The binder covers a mostly helical surface of a bacterial transferase, where tyrosines, leucines and an isoleucine lie among charged side chains, with a polar loop alongside. All structures and binding effects described here are computed estimates that have not been tested by experiment.

Target sequence: MEKITEIYLLGLGRNTPVFIDIAEQAGYTILGLYHYNDELTGEVSQGYPVLGSYHDLLSQQSLKGKAFLLTMGNNDIRQKLAKNIRYLNGETPAIIHPMAVVSRFAQVGCGVVVSPFSYIQAYSKIGDDTIILSHVNISHNNTVGKACFFAGSVVLGAYTQVRNQAFFGIGAKTISDKVQYVGEQAFIGAGALVTADIPDYATVAGIPARVIKINKPDSR

The starting design is an 85-residue minibinder whose second helix supplies most of its contacts: MSEEERKKKLLKKFKKALKILEEIAEEIEPEGTPEAEELEALTTQFEAAIMSFEHSKNPEYPKKAAFNILEKLADVLERIAEKRR

Predicted starting complex, target first:
């Protein structure tokens, strides 16, 4: 089967051109955009047609033969939409910018975006639907969960388990040998220097990072 | 009550229903059954319809979609309940 080289984008926002650039430089031709509502349907945005809402897309019986790039920073919404696309037999390929470096010993899931100048080192595993922005270093022997977000210039130290939907703000860093665990849906503030494990649902910030609050969901 | 007030009231109810459905879908997701996958998919489709309903100047289309999806959700939940008896 021939590799799909045409792609649709979900999400219209200030960052949409960034993902357009990544997709095009990774060899994709963009066929259109989807927005969370129907207000822009039929218009042109960023030079591409807005084809419908997420609901319009997901109401189709099958997405077989089509590929999709999800661009939203909200980890939960991104993961839900990506899983539904795959349930409808659509593809969410890993989109790796040519200026990114991914070790031949690393594993990258579907729906992953790797931006320019980022390095995924040996024996690291990146779960489905994780977004890695520019200048991010994922050190060796990391297990990164699904639908995580790494903003620009993040450094993840080695031998760390990052659980699902963790969010790393711009310039955040974790220290190897001091941090083995970053909790589910943890939020690491911009520029934070993480020197200890982070609990599930924690918001942390500062140098050194401290827990500001725990955002535990009612049913978890 | 105005149309806008009616919309806001219905949206609040939709968001409550969505939260409950998400909790149920998450609880049964580890079972890996076709019904668990269908519930998760329909719950996401309901959320997408609600997003459109909330921000649409012509909310009747996404409102109808949300109720149609609720009907499908009720059907899958009934099938799940039958299997647990």
């Amino acid at each position: 089967m021939e590799k799909i080289t045409e792609i649709y984008l979900l999400g219209l926002g200030r960052n949409t051109p960034v993902f357009i650039d990544i997709a095009e430089q990774a060899g994709y031709t963009i066929l259109g955009l989807y927005h969370y509502n129907d207000e822009l349907t039929g218009e042109v945005s960023q030079g591409y047609p807005v084809l419908g809402s997420y609901h319009d897309l997901l109401s189709q019986q099958s997405l077989k033969g089509k590929a999709f790039l999800l661009t939203m920073g909200n980890n939960d919404i991104r993961q839900k939409l990506a899983k539904n696309i795959r349930y409808l037999n659509g593809e969410t390929p890993a989109i790796i910018h040519p200026m990114a470096v991914v070790s031949r010993f690393a594993q990258v899931g579907c729906g992953v975006v790797v931006s320019p100048f980022s390095y995924i080192q040996a024996y690291s595993k990146i779960g489905d639907d994780t977004i890695i922005l520019s200048h991010v270093n994922i050190s060796h022997n990391n297990t990164v969960g699904k639908a995580c977000f790494f903003a620009g210039s993040v450094v993840l130290g080695a031998y760390t388990q990052v659980r699902n939907q963790a969010f790393f703000g711009i310039g955040a860093k974790t220290i190897s040998d001091k941090v083995q665990y970053v909790g589910e849906q943890a939020f690491i503030g911009a520029g934070a220097l993480v020197t200890a494990d982070i609990p599930d649902y924690a918001t942390v910030a500062g140098i050194p990072a401290r827990v500001i609050k725990i955002n535990k969901p009612d049913s978890r | 009550m105005s149309e806008e007030e009616r919309k806001k009231k219905l949206l609040k109810k939709f968001k409550k229903a969505l939260k409950i459905l998400e909790e149920i879908a998450e609880e049964i997701e580890p079972e890996g059954t076709p019904e668990a996958e269908e519930l998760e998919a329909l719950t996401t489709q309901f959320e997408a319809a609600i997003m459109s309903f909330e921000h649409s100047k012509n909310p009747e289309y996404p409102k109808k979609a949300a109720f149609n999806i609720l009907e499908k959700l009720a059907d899958v939940l009934e099938r799940i309940a039958e299997k647990r008896r």

Each trial mutates the parent sequence, meaning the best binder so far. Both chains have a His55, so ownership is stated throughout.

## Trial 1: Helices 1 and 3

What happens when E23H and Y61K are made together?

The pair is predicted to boost binding and is carried forward. In helix 3, binder Tyr61 rests against target His55 and hydrogen-bonds to target Asp56, whereas Lys61 forms a salt bridge with that aspartate. Position 23, in helix 1, only grazes the target before and after, and binder Thr44 loses contact with target Leu81. Charge pairing is a plausible source of the gain, though neither mutation is tested alone.

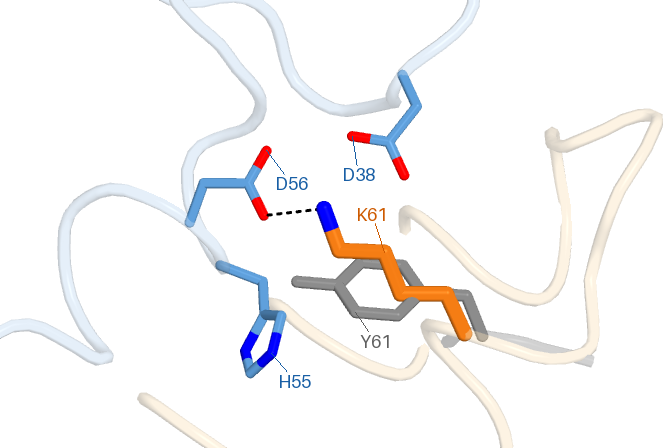
Y61K is shown with the old side chain in gray, the new one in orange, and target Asp38, His55 and Asp56 in blue. The close-ups each come from a single predicted structure, whose polar contacts are dashed; the text counts only contacts that most of the models share.

## Trial 2: One carbon fewer

Does I69V, in helix 3, make a difference?

The variant outperforms in silico and becomes the parent sequence. Either side chain merely brushes target His55, so local contacts do not explain the result. Among several shifts elsewhere, binder Thr44 regains target Leu81 and binder Gln45 hydrogen-bonds to the backbone of target Leu58, while binder Ala41 loses its backbone hydrogen bond to target Asn84.

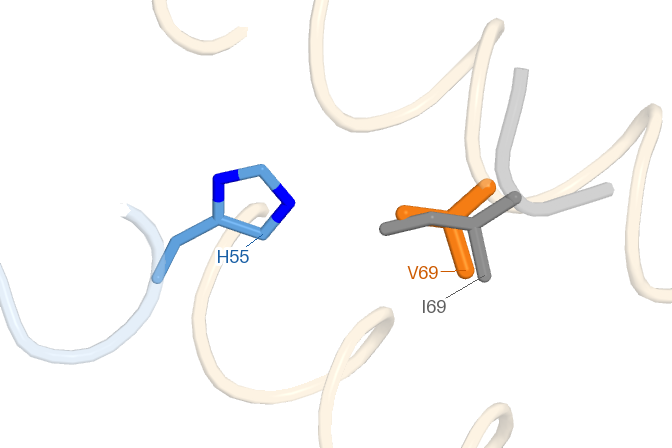
I69V appears beside target His55.

## Trial 3: Two alanines in helix 2

How does the binder fare with A41Y and A49D?

Predicted binding is far weaker, and the parent sequence stays. Binder Ala41 normally touches target Tyr87, and Ala49 touches target His55, but the variant cannot be placed reliably on the target. Tyrosine's hydroxyl or aspartate's charge may be costly to bury, and their effects cannot be separated here.

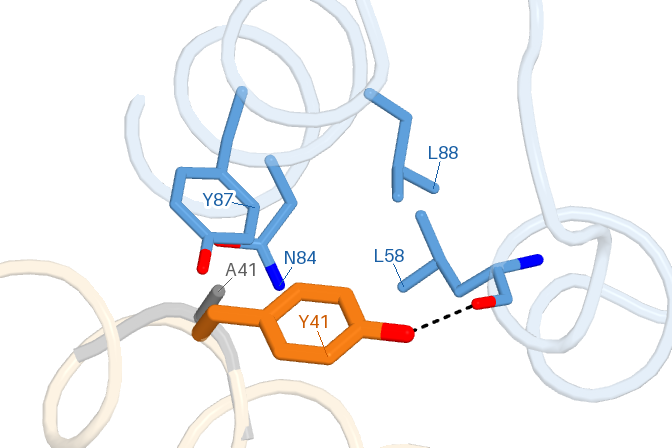
A41Y is drawn with target Leu58, Asn84, Tyr87 and Leu88.

## Trial 4: Glutamate at position 41

What does A41E do on its own?

The modelled interface deteriorates sharply, so Ala41 remains. Glu41 keeps alanine's contact with target Tyr87 and adds packing and hydrogen bonds with target Asn84. However, binder Lys19 loses its salt bridge to target Asp218, and binder Thr44 and Gln45 part from target Leu81 and Leu58, respectively. A carboxylate may suit this leucine-lined region poorly, even when it finds a hydrogen-bonding partner.

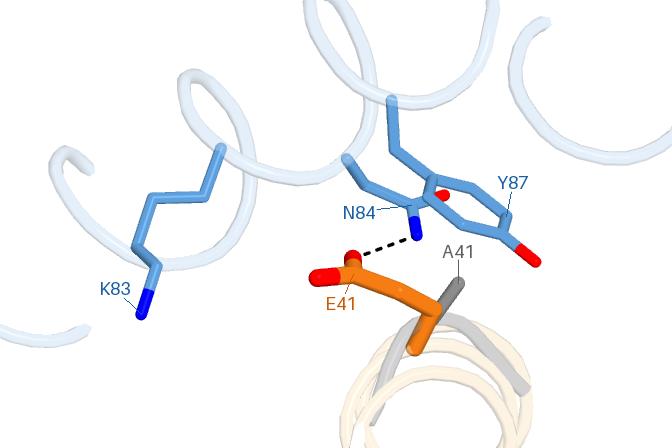
A41E is shown near target Lys83, Asn84 and Tyr87.

## Trial 5: Three polar side chains

What follows from combining T44D, A48Q and A65H?

The combination greatly underperforms in silico and is dropped. In the parent sequence, Thr44 lies against target Lys80, Leu81 and Asn84, Ala48 against target Tyr54 and His55, and Ala65, from helix 3, against the same histidine. The variant has no dependable bound arrangement. These close-fitting sites probably leave little room for added bulk or charge, but no single mutation can be blamed.

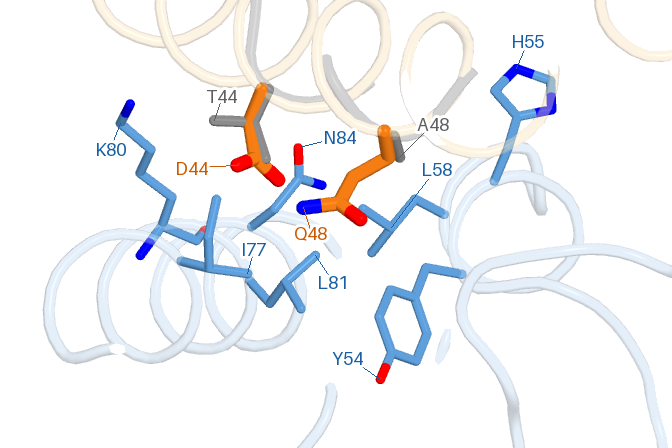
T44D and A48Q are overlaid on the parent's pose among target residues including Tyr54, His55, Lys80, Leu81 and Asn84.

## Trial 6: Asparagine at position 55

How does H55N, at the end of binder helix 2, compare with the parent sequence?

Predicted binding is essentially unchanged, and the histidine is retained. Like it, Asn55 sits against target Tyr36 and makes a backbone hydrogen bond to target Asn37. It also packs against Asn37, and binder Ala41 recovers its bond to target Asn84, without evident benefit. A compact polar amide seems able to stand in for the imidazole ring.

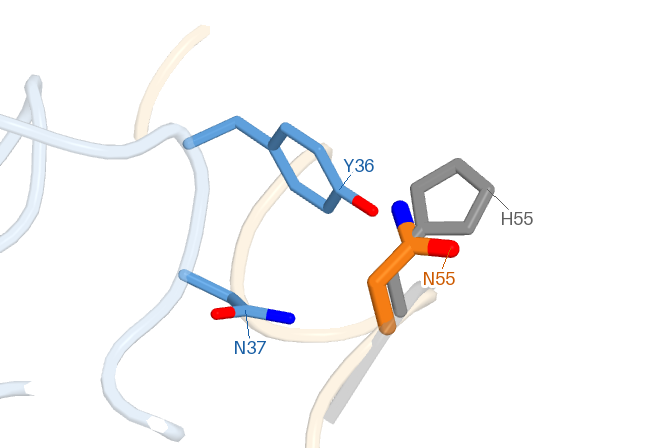
Binder H55N appears with target Tyr36 and Asn37.

## Trial 7: Phenylalanine at position 52

What is the effect of S52F in helix 2?

It is predicted to diminish binding severely and is not kept. Binder Ser52 nestles against Asn37 in the target's loop, while the Phe52 variant has no trustworthy placement. A large ring likely cannot fit where the helix runs so close to the target.

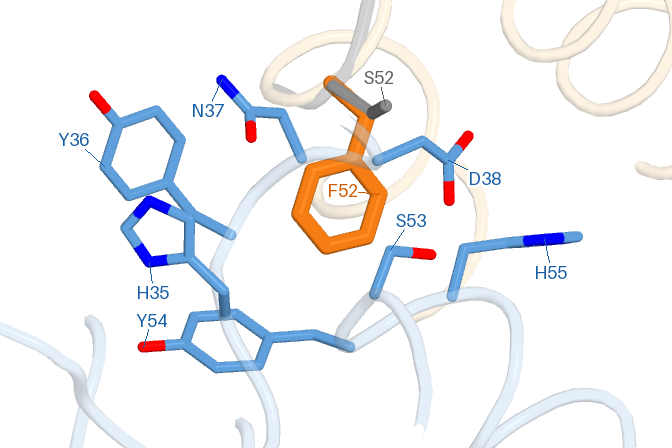
S52F is superimposed on the parent's pose near target residues including Tyr36, Asn37, Tyr54 and His55.

## Trial 8: The binder's loop

How does the design respond to S56R, just after helix 2?

This variant is far inferior by the score, so serine stays. Binder Ser56 only skims target Asn37, Asp38 and Glu39, whereas Arg56 forms a salt bridge with Asp38 and leans on Glu39. Yet the backbone hydrogen bonds from binder His55 to target Asn37 and from binder Lys57 to target Glu39 disappear, as does binder Lys19's salt bridge to target Asp218. Accommodating arginine may disturb more than its new charge pair repays.

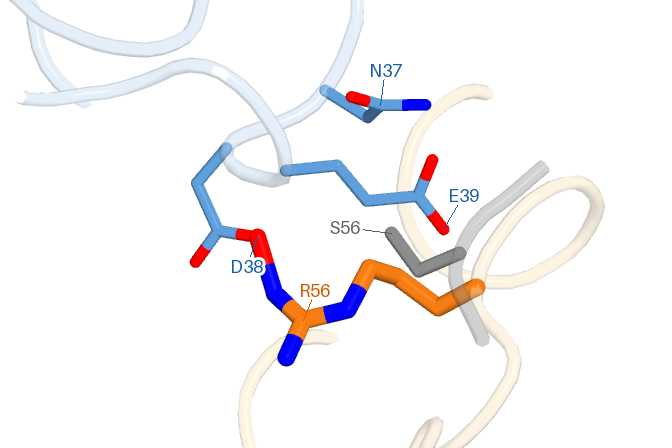
S56R is drawn beside target Asn37, Asp38 and Glu39.

## Trial 9: Methionine at position 55

What changes when the binder carries H55M?

Predicted binding is weaker, and the mutation is set aside. Met55 preserves histidine's contact with target Tyr36 but loses the backbone hydrogen bond to target Asn37. A flexible, nonpolar side chain may hold the helix end less well against this polar loop.

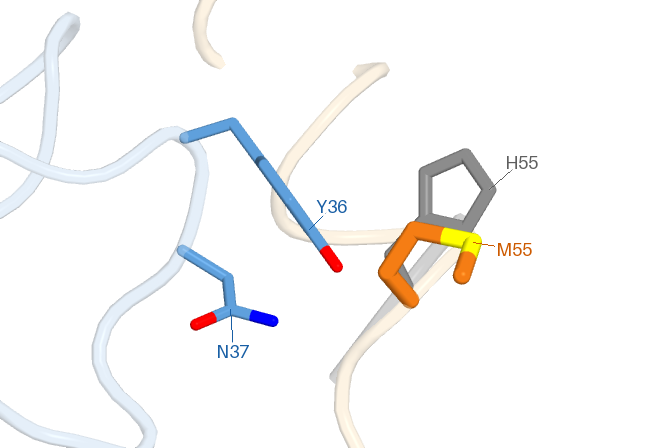
Binder H55M is shown with target Tyr36 and Asn37.

## Trial 10: Glycine in helix 3

Does A66G alter the prediction?

The variant performs about equally in silico, leaving the parent sequence in place. Neither Ala66 nor Gly66 makes lasting contact with the target. Glycine tends to destabilize helices, but no such cost is apparent here.

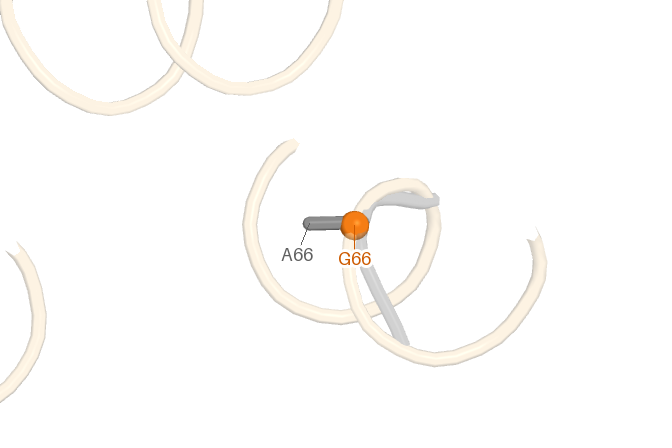
A66G is shown with no target residue near enough to draw.

## Trial 11: Positions 49 and 55

What results from pairing A49T with H55Y in the binder?

The modelled interface deteriorates greatly, and neither mutation is kept. Thr49 touches target His55 as alanine does, and Tyr55 preserves histidine's contacts with target Tyr36 and Asn37 while adding packing on the latter. Binder Ala41 and Ser56 gain hydrogen bonds, but binder Lys61 loses the packing and salt bridge it makes with target Asp38 in the parent sequence. That loss may contribute, although the contacts do not clearly account for so large a decline.

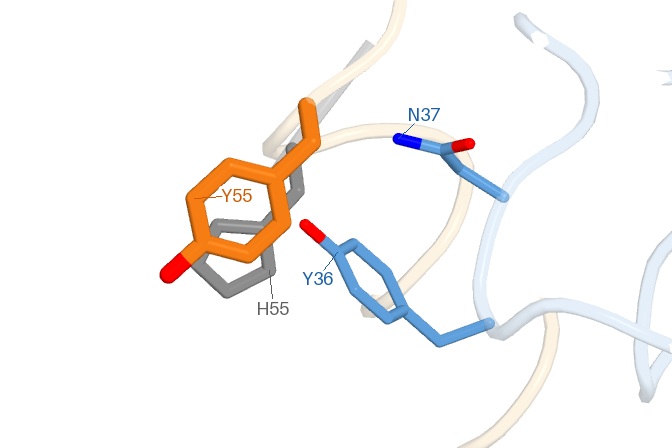
Binder H55Y appears next to target Tyr36 and Asn37.

## Trial 12: Arginine at position 52

How does S52R fare?

It underperforms by a wide margin in silico, so Ser52 remains. Serine's contact with target Asn37 gives way to a complex that cannot be modelled with confidence. Since arginine and phenylalanine differ chemically yet share this outcome, size is the likeliest problem.

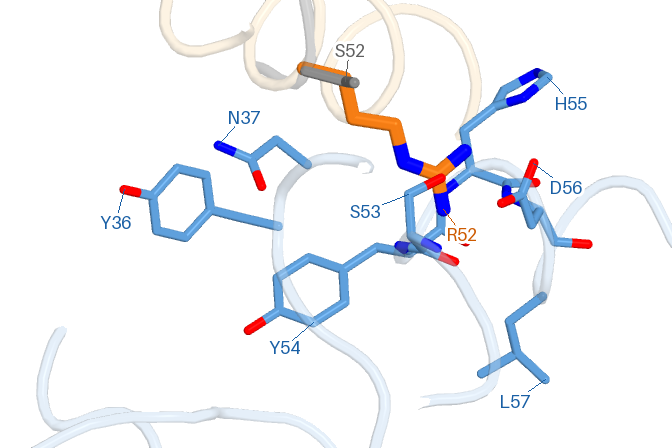
S52R is laid onto the parent's pose with target residues including Tyr36, Asn37, His55 and Asp56.

## Trial 13: Helices 1 and 2

What do H23E, A41F and Q45T do together?

The modelled interface improves, and all three enter the parent sequence. Where Ala41 touches only target Tyr87, Phe41 lies against target Asn84, Tyr87 and Leu88 and makes a backbone hydrogen bond to Asn84. Thr45 exchanges glutamine's contacts with target Leu58 for a hydrogen bond to the same asparagine. Position 23 returns to glutamate, still without steady target contact, while binder Glu22 gains a salt bridge to target Arg220. A nonpolar ring plausibly suits the tyrosine and leucine patch, but the credit belongs to the set.

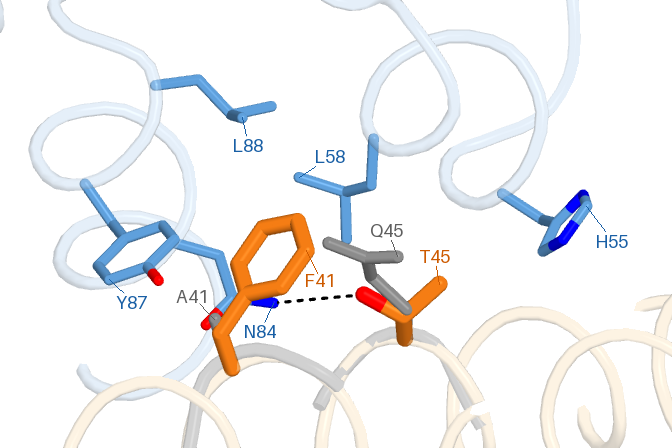
A41F and Q45T are drawn with target His55, Leu58, Asn84, Tyr87 and Leu88.

## Trial 14: Positions 44 and 55

What happens when the binder takes on T44S and H55Y?

Predicted binding is much weaker, and both are discarded. Thr44 presses against target Lys80 and Asn84, which Ser44 scarcely reaches, and binder Phe41 and Thr45 lose their hydrogen bonds to Asn84. Tyr55 retains histidine's contacts with target Tyr36 and Asn37. Threonine's methyl group may help seat the helix, but H55Y also features in trial 11 and could be responsible as well.

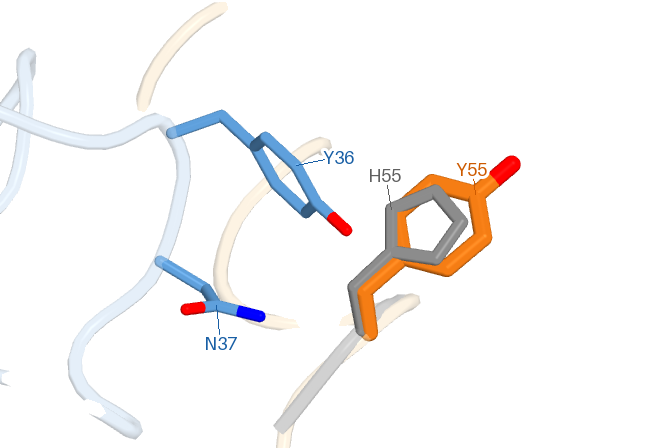
Binder H55Y is pictured alongside target Tyr36 and Asn37.

## Trial 15: A turn of helix 2

How do A49Q, M51W and S52T affect the design?

The variant is far inferior by the score and is not carried forward. In the parent sequence, Ala49 meets target His55, Met51 fits against target Tyr36, Tyr54 and Ile77, and Ser52 touches target Asn37 while sharing a backbone-to-backbone hydrogen bond with Tyr36. No reliable binding geometry emerges after mutation. Every replacement is larger, which suggests crowding without identifying its source.

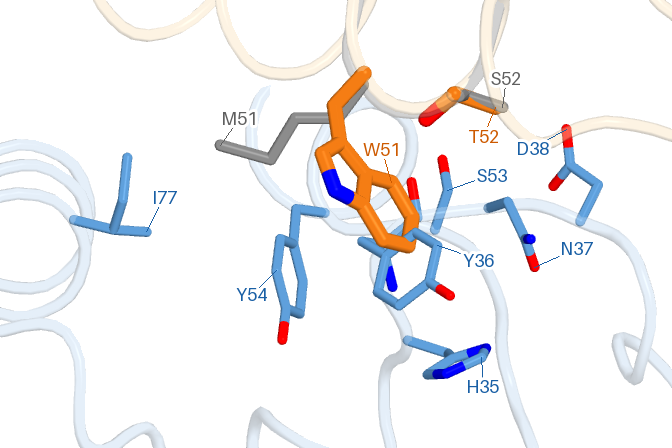
S52T and M51W are overlaid on the parent's pose near target residues including Tyr36, Asn37, Tyr54 and Ile77.

## What the target favors

The best design comes from trial 13. It differs from the start by A41F, Q45T, Y61K and I69V, and its predicted binding is far stronger.

Final sequence: MSEEERKKKLLKKFKKALKILEEIAEEIEPEGTPEAEELEFLTTTFEAAIMSFEHSKNPEKPKKAAFNVLEKLADVLERIAEKRR

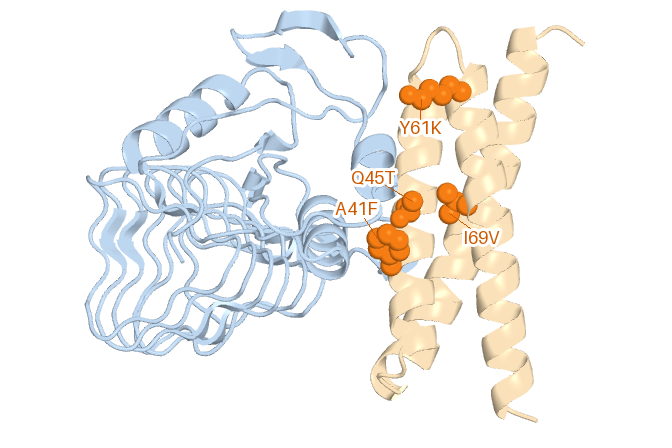
The final complex shows the target in pale blue, the binder in pale orange, and side chains that differ from the start as orange spheres.

The predictions favor a closely seated helix 2. Binder Phe41 covers target Tyr87 and Leu88, Thr44 and Thr45 engage target Asn84, and Met51 supplies nonpolar packing against target Tyr36, Tyr54 and Ile77. Small side chains appear preferable at binder positions 48, 49, 52 and 65, though only 52 is tested alone. Binder position 55 accepts histidine or asparagine, and valine is favored over isoleucine at 69 for unclear reasons.

Complementary charges surround this core in the model. Binder Lys61 pairs with target Asp38 and Asp56, while binder Glu22, Glu26, Glu40 and Glu47 meet target Lys80, Lys83 and Arg220.

The predictions disfavor glutamate at binder position 41, bulk at 52, methionine at 55 and arginine at 56, and cast doubt on tyrosine at 55. They favor preserving the backbone hydrogen bonds to the target's loop over adding contacts at their expense.